# Nanobody against a YbhB/YbcL family protein: substitution rounds

Target, a bacterial YbhB/YbcL family Raf kinase inhibitor-like protein: MEEASVPSIELASPAFAGGEPIPPRYAKGNENLSPPLEWGMPPARTESFALVCDDPDAPGGTWVHWVIYNIPPDVRSLPEGMPRDAELGDGTRQGKNSWGHLGYDGPSPPSGTHRYYFKLYAVDGMLDLEPGATKKELLEMVEGHLLGRGELMGTYRK

Starting binder, a nanobody (VHH): QVQLQESGGGLVQTGGSLRLSCKASGRTSNIFIMAWSRQAPGKQREFVASIRWSGDSTYYSGSVKGRFTVSRDNAKETVYLQMNDLKPEDSAVYYCAATTLVRRGRLYYRYYYWGRGTQVTVSS

In silico complex, binder last:
């Protein structure tokens, strides 16, 4: 697929190692804060980042936990507990998750252990995309403009 | 083509306050964001605060949140940084920045303009 042909960007969290449990602090039933994230050097010509968190293990299909885009190209990290505003003062915008909420909502698996993927996209421009976009709308706008991607997976069990 | 002029810097004691101003001129109708950054000797320039030129969206670095407030007056083409409860670690040259957008196809591209800076010195 076209996505696999772009350079990889290291994406990590100081709060959990890849493949390991996401701390309860970031779960919907608890404090429900977005986890801190950090990433490596983006490809040249990167003009913005987008990030999606989703759960492919949800009973009804992939469940979207976070949609955030137009992150400035000089940003290499997001702090814990990002605001839920549709738009931040640096031009960052947030979309709707599968609950219809702006910003991040954490893991809340009905049963068992689910995988939560944080997917970073380096984009060659700032997207002309209104606040409140869905994952689908975001990825349609990214298509043809993707310069690199990163991925971090964490697990959560109720 | 945006020109930026900072003012309001100076010497202040720990715990004091200062208000910085940044006057924009030139093609200011294209401004998307105004921001403040600062640079202490021997350190990298760091983000302080930003505000959308249109609307009320703001964003602050963690080190200044709760103490600093960014605001704007579009009629005067000016952005302000109110700095309260100042600490010695806030000492730096403070720079005003403007971001403009240029549309090309389905995307926008950011262009940055910087002021010359204004010195803030916080003494103990």
């Amino acid at each position: 697929m076209e996505e696999a042909s772009v350079p990889s960007i290291e994406l990590a969290s100081p709060a959990f190692a890849g493949g390991e449990p996401i701390p309860p602090r970031y779960a919907k039933g608890n404090e429900n804060l977005s986890p801190p994230l950090e990433w490596g050097m983006p490809p040249a010509r990167t003009e913005s980042f987008a990030l999606v968190c989703d759960d492919p293990d949800a009973p009804g299909g992939t469940w979207v936990h976070w949609v955030i885009y137009n992150i400035p190209p000089d940003v290499r990290s997001l702090p814990e507990g990002m605001p839920r505003d549709a738009e931040l003062g640096d031009g960052t915008r947030q979309g709707k998750n599968s609950w219809g909420h702006l910003g991040y909502d954490g893991p809340s698996p009905p049963s068992g252990t689910h995988r939560y993927y944080f997917k970073l996209y380096a984009v060659d421009g700032m997207l002309d995309l209104e606040p409140g976009a869905t994952k689908k709308e975001l990825l349609e706008m990214v298509e043809g403009h993707l310069l690199g991607r990163g991925e971090l997976m964490g697990t959560y069990r109720k | 083509q945006v020109q930026l002029q900072e003012s309001g810097g100076g010497l202040v004691q720990t715990g004091g306050s200062l208000r910085l101003s940044c006057k924009a001129s030139g093609r200011t109708s294209n401004i998307f964001i105004m921001a403040w950054s600062r640079q202490a000797p021997g350190k990298q320039r760091e983000f302080v605060a930003s505000i959308r030129w249109s609307g009320d969206s703001t964003y602050y670095s963690g080190s200044v949140k709760g103490r600093f407030t960014v605001s704007r007056d579009n009629a005067k083409e000016t952005v302000y940084l109110q700095m309260n409860d100042l600490k010695p670690e806030d000492s730096a040259v403070y720079y005003c920045a403007a971001t403009t957008l240029v549309r090309r196809g389905r995307l926008y591209y950011r262009y940055y303009y910087w002021g010359r800076g204004t010195q803030v010195t916080v003494s103990s």

Residues are numbered sequentially along each chain as shown, so antibody numbering schemes do not apply. All structures and outcomes on this page are computed from predicted complexes; nothing here has been measured.

## The site and the starting interface

The target offers two neighbouring loops, Glu87 to Arg93 and Asp124 to Asp128, flanked by strand residues Glu47 and Asn70 and by helix residues Glu140 and Met141. It is rich in acidic side chains, with nonpolar patches at Leu88, Met126 and Leu127.

On the binder, CDR2 covers the first loop. The side chains of Ser50 and Ser57 hydrogen-bond to target backbone there, Thr58 pairs backbone to backbone with the target's Gly89, and Tyr59 packs on Leu88, Gly89 and Asp90. CDR3 covers the second loop: Leu107 sits among Asp124, Gly125, Leu127 and His145, while Arg103 forms a salt bridge with Asp128. Phe32 in CDR1 touches Gly91 and Met126.

Each round applies its substitutions to the parent, the best design so far. A variant predicted to be better becomes the new parent; any other is dropped.

## Round 1: R52L and Y109R

If R52L and Y109R are made together, binding to the target is predicted to be better, and the variant becomes the parent.

Arg52, in CDR2, starts with a salt bridge to the target's Glu87 but also lies close to the target's Arg93, a like charge. Leu52 gives up the salt bridge and still packs on Glu87 and Gly89. In CDR3, Tyr109 packs on Glu47, Asp124 and Gly125 and hydrogen-bonds to the backbone of Asp124. Arg109 trades most of that for a salt bridge with Glu47. A likely reason is charge: one arginine leaves the neighbourhood of Arg93 and another arrives beside an acid. The two effects are not separated.

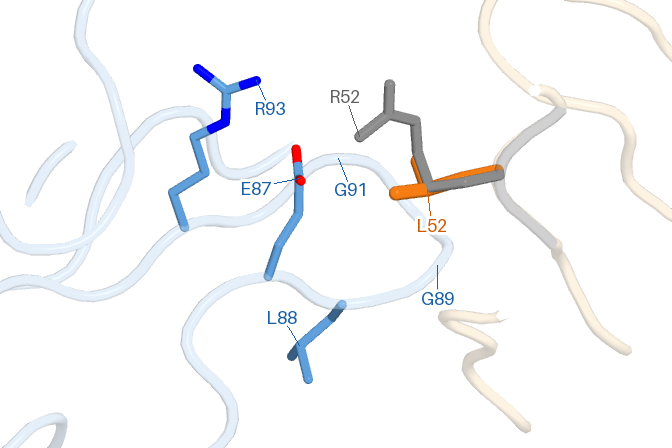
R52L in close-up, with the old side chain gray, the new one orange and target residues Glu87, Leu88, Gly89, Gly91 and Arg93 blue. Only one of the repeated predictions is pictured each time, with dashes for its possible hydrogen bonds; the discussion ignores those that don't recur across predictions.

## Round 2: Y59R and L107W

For the binder in complex with the target, the variant carrying Y59R and L107W is predicted to be strongly affinity-reducing. The parent stays.

In the parent, Tyr59 lies against the target's Leu88, Gly89 and Asp90, and Leu107 packs on Gly125, Met126, Leu127 and His145. With both replaced, the model no longer places the binder reliably, so there are no new contacts to read. Tryptophan is much larger than leucine and may not fit the space Leu107 fills, though Y59R could equally be at fault.

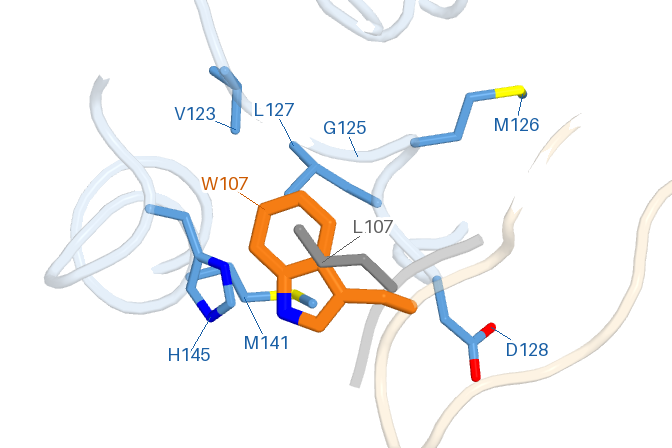
L107W in close-up, with target residues Val123, Gly125, Met126, Leu127, Asp128, Met141 and His145.

## Round 3: S50N and R106I

S50N with R106I: a much worse binder, by prediction. The parent is unchanged.

Ser50 uses its side chain to hydrogen-bond to the backbone of the target's Gly89 and Asp90. Arg106, in CDR3, does the same to the backbone of Glu140 and Met141. Neither replacement can be followed, because the predicted complex loses its definite arrangement. Isoleucine can neither hydrogen-bond through its side chain nor offer a positive charge near Glu140, which may explain part of the loss. The share owed to S50N is unknown.

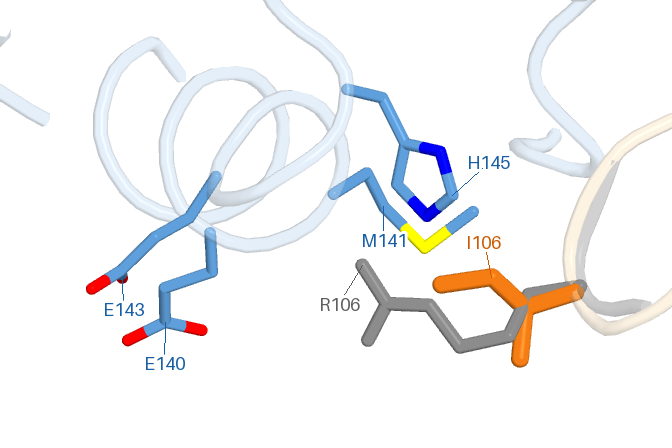
R106I in close-up, with target residues Glu140, Met141, Glu143 and His145.

## Round 4: N30S and F32Y

So here's the deal with the variant carrying N30S and F32Y: it is predicted to bind the target better, and it becomes the parent.

Both positions are in CDR1. Residue 30 has no steady contact with the target as either asparagine or serine. Phe32 packs on Gly91 and Met126; Tyr32 keeps both contacts and adds a hydrogen bond to Glu87. The extra hydroxyl, a polar group beside an acidic residue, is the likeliest source of the gain. Elsewhere, the binder's Arg110 regains a hydrogen bond to the backbone of Glu47 and gives up its packing on Pro72.

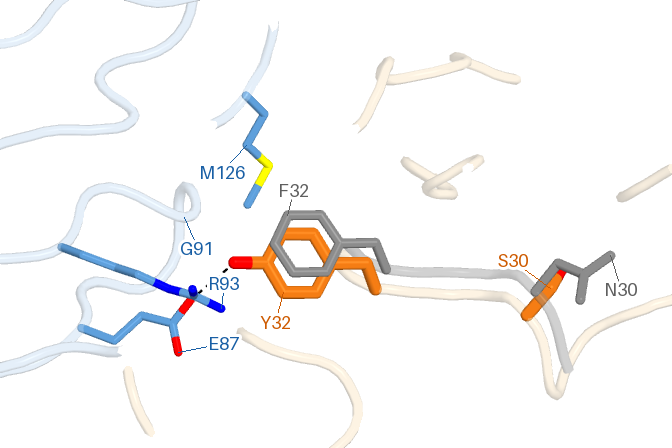
F32Y and N30S in close-up, with target residues Glu87, Gly91, Arg93 and Met126.

## Round 5: T58R and Y112N

Incorporating T58R and Y112N is predicted to reduce affinity, so the parent stands.

Thr58 contributes through its backbone, which hydrogen-bonds with the backbone of the target's Gly89. In the variant that bond is gone, and Arg58 has only a marginal contact with Gly89. Tyr112 sits at the edge of the interface near Pro73, and Asn112 has no steady contact at all. Arg110 also loses its hydrogen bond to the backbone of Glu47. The missing backbone pairing at Gly89 probably matters, but the contacts do not show why arginine disturbs it.

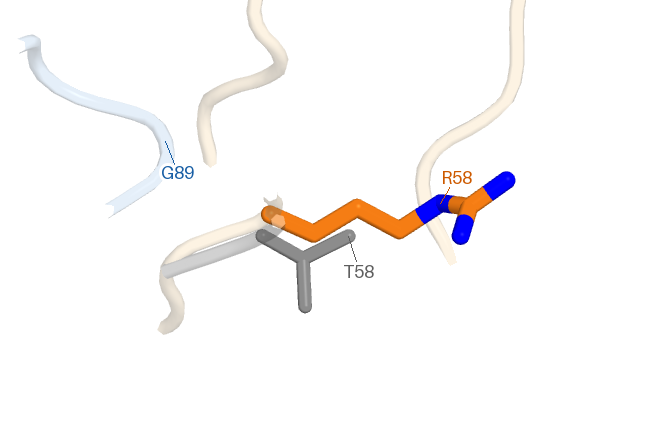
T58R in close-up, with target residue Gly89.

## Round 6: Y59K and L107S

With Y59K and L107S in place, predicted binding deteriorates sharply against the parent, which is kept.

These positions appeared together in round 2, now with different replacements. Tyr59 still packs on Leu88, Gly89 and Asp90, and Leu107 now touches Asp124, Gly125, Met126, Leu127 and His145. Again the variant yields no dependable placement. Serine is small and polar, so it would leave much of the nonpolar surface around Met126 and Leu127 uncovered. That is a reasonable inference for position 107, but Y59K changes at the same time.

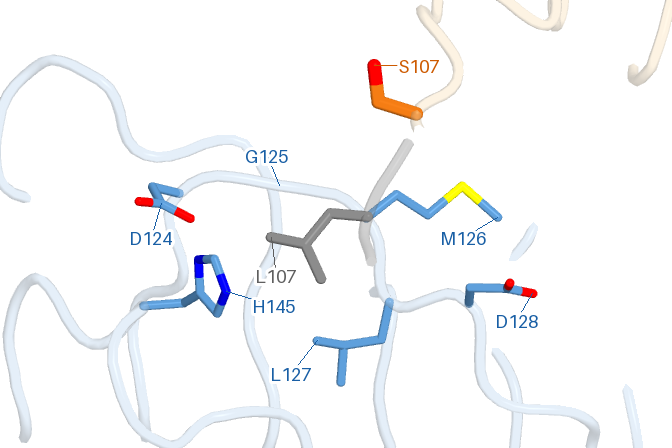
L107S in close-up, the variant laid onto the earlier design's pose, with target residues Asp124, Gly125, Met126, Leu127, Asp128 and His145.

## Round 7: T58A and R103S

If T58A and R103S are made, binding to the target is likely to be poorer, according to the model. The parent carries on.

Ala58 loses the backbone pairing with Gly89, just as Arg58 did in round 5, and keeps only a slight contact there. Arg103, in CDR3, forms a salt bridge with the target's Asp128; Ser103 has no steady contact. Serine carries no charge to pair with the aspartate, so a cost is expected. How the loss divides between the two positions is not resolved.

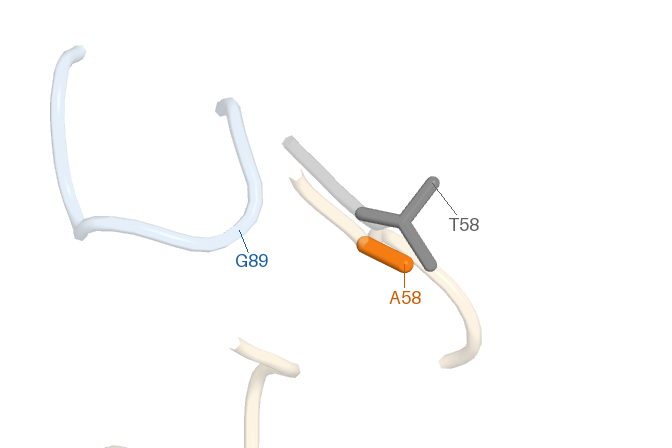
T58A in close-up, with target residue Gly89.

## Round 8: R106Y and L107H

For the binder in complex with the target, R106Y plus L107H is predicted to be a severely affinity-reducing change. The parent remains.

Arg106 packs on the target's Met141 in this parent, and Leu107 keeps its broad contact with the loop from Asp124 to Leu127 and with His145. The variant has no trustworthy pose, so where Tyr106 and His107 go is unknown. Histidine is more polar than leucine and a poorer match for a nonpolar contact, which may contribute. Losing the positive charge at 106 may do so too.

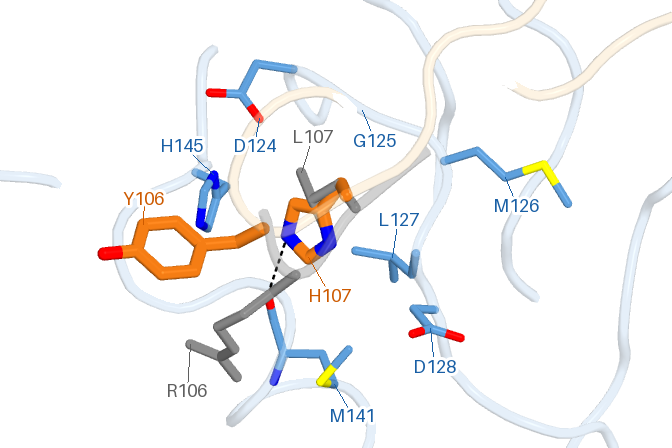
L107H and R106Y in close-up, with target residues Asp124, Gly125, Met126, Leu127, Asp128, Met141 and His145.

## Round 9: R106V and Y108Q

R106V with Y108Q: a far worse binder in the predictions, and the parent is retained.

This time the variant can be followed. Gln108 keeps the backbone-to-backbone hydrogen bond with Met126 and the packing on Asp128 that Tyr108 had. Val106 leaves Met141 and packs on His145 instead. Farther away, the Thr58 pairing with Gly89 and the Arg110 hydrogen bond to the backbone of Glu47 both disappear, while Arg110 gains packing on Pro72. Valine is short and uncharged where the target has nearby acids, a plausible weakness, but the local contacts alone do not account for so large a drop.

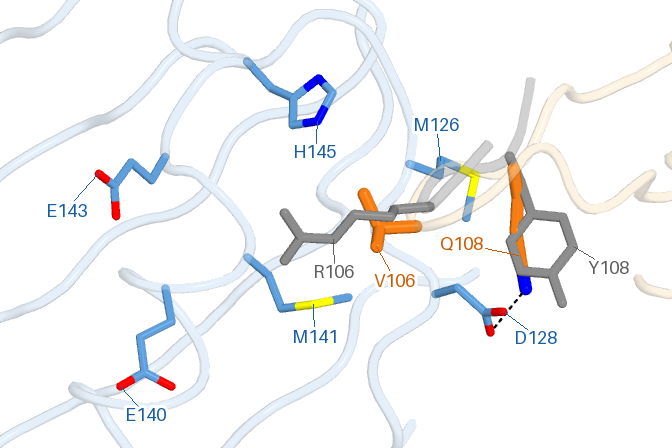
Y108Q and R106V in close-up, with target residues Met126, Asp128, Glu140, Met141, Glu143 and His145.

## Round 10: S57H and Y108M

So here's the deal with the variant carrying S57H and Y108M: it is predicted to bind the target much worse. The parent holds.

Ser57's side chain hydrogen-bonds to the backbone of Glu87, and the residue packs on Leu88. His57 only packs on Glu87. Met108 preserves the backbone hydrogen bond with Met126 and the contact with Asp128, and adds packing on Met126. Arg106 even gains a hydrogen bond to the backbone of Glu143. Histidine is bulkier than serine and may crowd the spot, yet the contact changes look too mild for the size of the predicted loss.

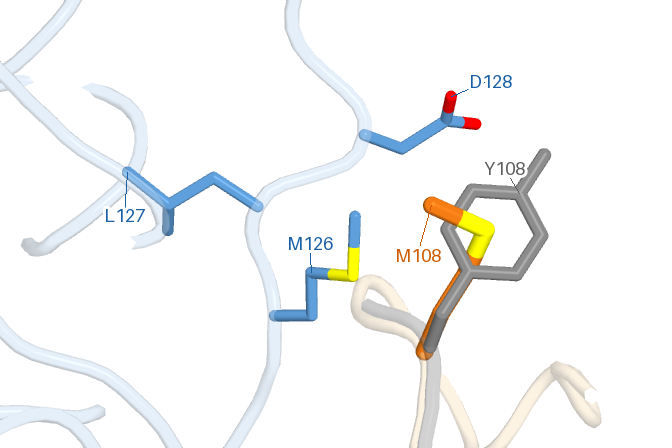
Y108M in close-up, with target residues Met126, Leu127 and Asp128.

## Round 11: S57T and Y59F

Incorporating S57T and Y59F is predicted to reduce affinity, and the parent is not replaced.

Thr57 has no steady contact with the target, losing both the hydrogen bond to Glu87's backbone and the packing on Leu88. Phe59 still packs on Leu88 and Gly89, swapping Asp90 for Glu87. Around them, Ser50 loses its bond to the backbone of Asp90, Leu52 its packing on Gly89 and Thr58 its backbone pairing. Tyr32 gains a hydrogen bond to Arg93. Threonine keeps the hydroxyl but adds bulk, which may be enough to unsettle this tight stretch.

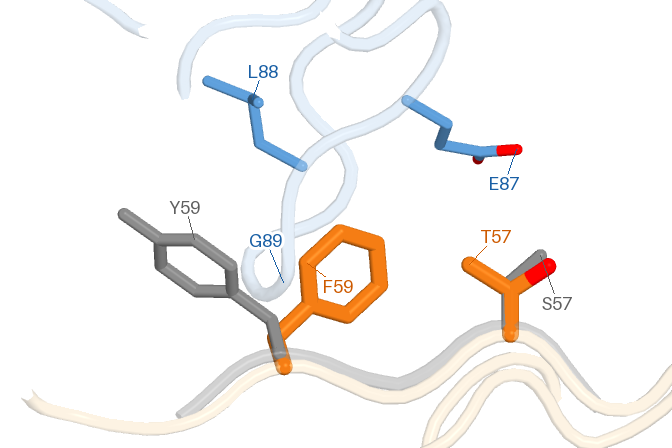
Y59F and S57T in close-up, the old binder laid onto the new pose, with target residues Glu87, Leu88 and Gly89.

## Round 12: I51R and T99I

With I51R and T99I, predicted binding improves over the parent, and this variant takes its place.

Neither position does much directly. Residue 51, in CDR2, grazes Gly89 as isoleucine and as arginine alike, and residue 99, in CDR3, has no steady contact before or after. The one listed gain is elsewhere: Arg106 now hydrogen-bonds to the backbone of Met141. The contacts do not really explain the improvement. One possibility is that a positive charge at 51 suits the acidic surroundings of Glu87 and Asp90 without touching them.

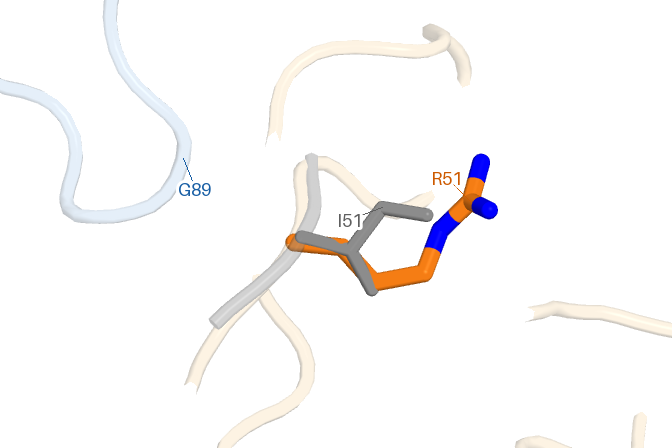
I51R in close-up, with target residue Gly89.

## Round 13: R51N and L107K

If R51N and L107K are made, binding to the target is predicted to be far poorer. The parent stays in place.

Arg51 has only its slight contact with Gly89 to lose. Leu107 packs on Gly125, Leu127 and His145. The variant has no settled pose, so neither new side chain can be located. Lysine puts a charge where leucine made nonpolar contact, a likely problem, although the loss of arginine at 51 may add to it.

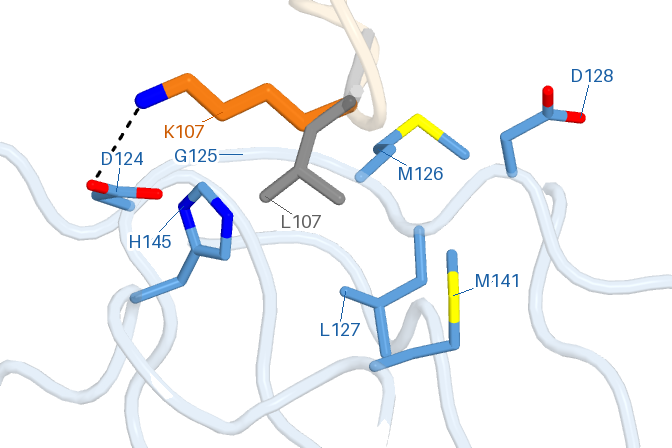
L107K in close-up, with target residues Asp124, Gly125, Met126, Leu127, Asp128, Met141 and His145.

## Round 14: Y59I and R109Y

For the binder in complex with the target, Y59I plus R109Y is predicted to be an affinity-neutral change. With no gain, the parent is kept.

Ile59 packs on Leu88, Gly89 and Asp90, exactly as Tyr59 does; a nonpolar side chain seems adequate there. Arg109, which in this parent shows only packing on Glu47, becomes a tyrosine that also packs on Asp124 and Gly125 and hydrogen-bonds to Asp124's backbone. Other contacts shift both ways: Ser57 gains a hydrogen bond to Gly89's backbone, while the Thr58 pairing and Ser50's bond to Asp90 are lost.

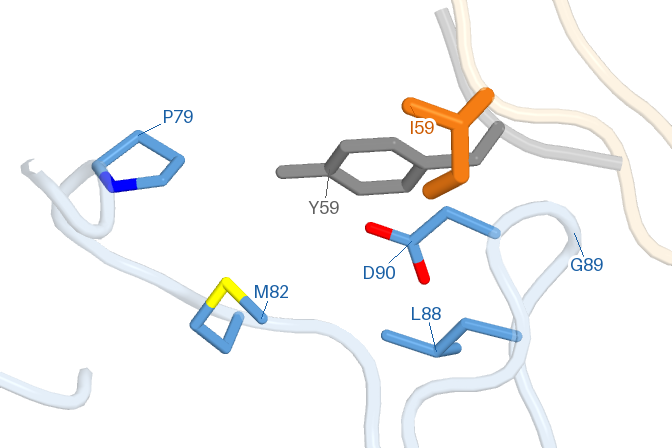
Y59I in close-up, with target residues Pro79, Met82, Leu88, Gly89 and Asp90.

## Round 15: R51Y and R109Y

R51Y with R109Y: a worse binder, by prediction, and the parent is unchanged.

Tyr109 again picks up Asp124 and Gly125, and Leu107 gains packing on Asp124. Tyr51 grazes Gly89 just as Arg51 did, but Arg106 loses its hydrogen bond to the backbone of Met141. Since R109Y was tolerated beside Y59I, suspicion falls on position 51, where a positive charge is lost near acidic residues. That remains an inference, as R51Y is never tried alone.

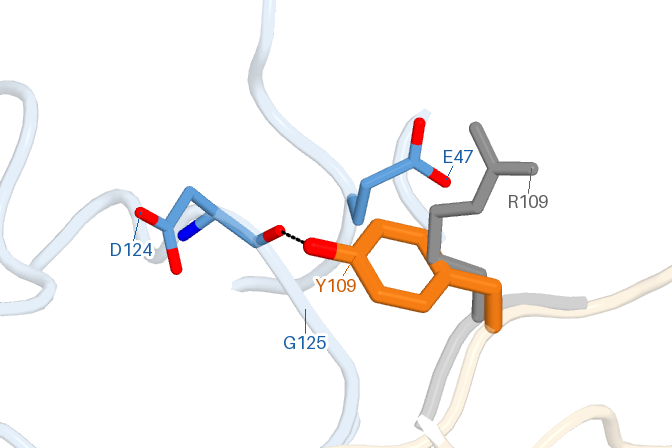
R109Y in close-up, with target residues Glu47, Asp124 and Gly125.

## The resulting design

The best design is the variant from round 12, carrying N30S, F32Y, I51R, R52L, T99I and Y109R. It is predicted to bind far better than the starting nanobody, with a confidently modelled interface.

Best design: QVQLQESGGGLVQTGGSLRLSCKASGRTSSIYIMAWSRQAPGKQREFVASRLWSGDSTYYSGSVKGRFTVSRDNAKETVYLQMNDLKPEDSAVYYCAAITLVRRGRLYRRYYYWGRGTQVTVSS

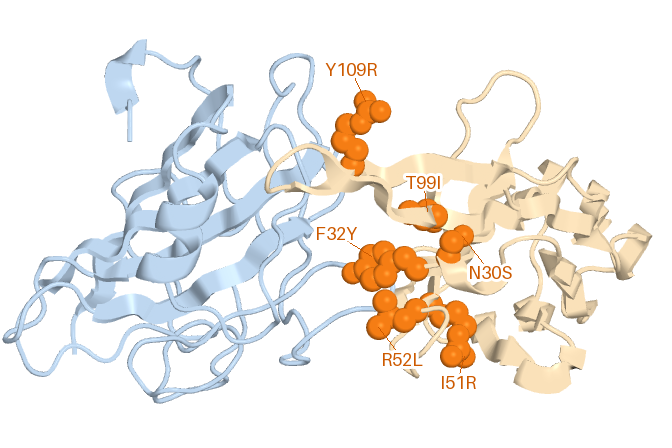
The whole final complex, with the target pale blue, the binder pale orange and the side chains that differ from the start shown as orange spheres.

## What this target wants from a binder

The predictions favor a leucine at 107, packed against the loop around Gly125 and Leu127. Tryptophan, serine, histidine and lysine all coincide with severe losses, though always alongside a second substitution. Arginine at 106 looks similarly valuable beside Met141 and the nearby acids: isoleucine, tyrosine and valine all fare badly, again never alone. Arg103 is best kept to pair with Asp128.

Against the Glu87 to Asp90 loop, the predictions favor small hydroxyl side chains that reach target backbone. Serine suits 50 and 57, and threonine at 58 goes with the backbone pairing to Gly89. Bulkier residues at 57 are best avoided. Position 59 needs a side chain that packs on Leu88; tyrosine serves, and isoleucine appears tolerable, whereas arginine and lysine appear only in failed pairs.

Tyrosine at 32 adds a polar contact with Glu87, and leucine at 52 avoids a like charge near Arg93. Arginine at 51 is favored over asparagine and tyrosine, with the reason unclear. At 109, arginine beside Glu47 arrived with an improvement, but tyrosine can match it in one pairing. Tyr108 is safest left alone, since glutamine and methionine both accompany large losses even with the backbone bond intact.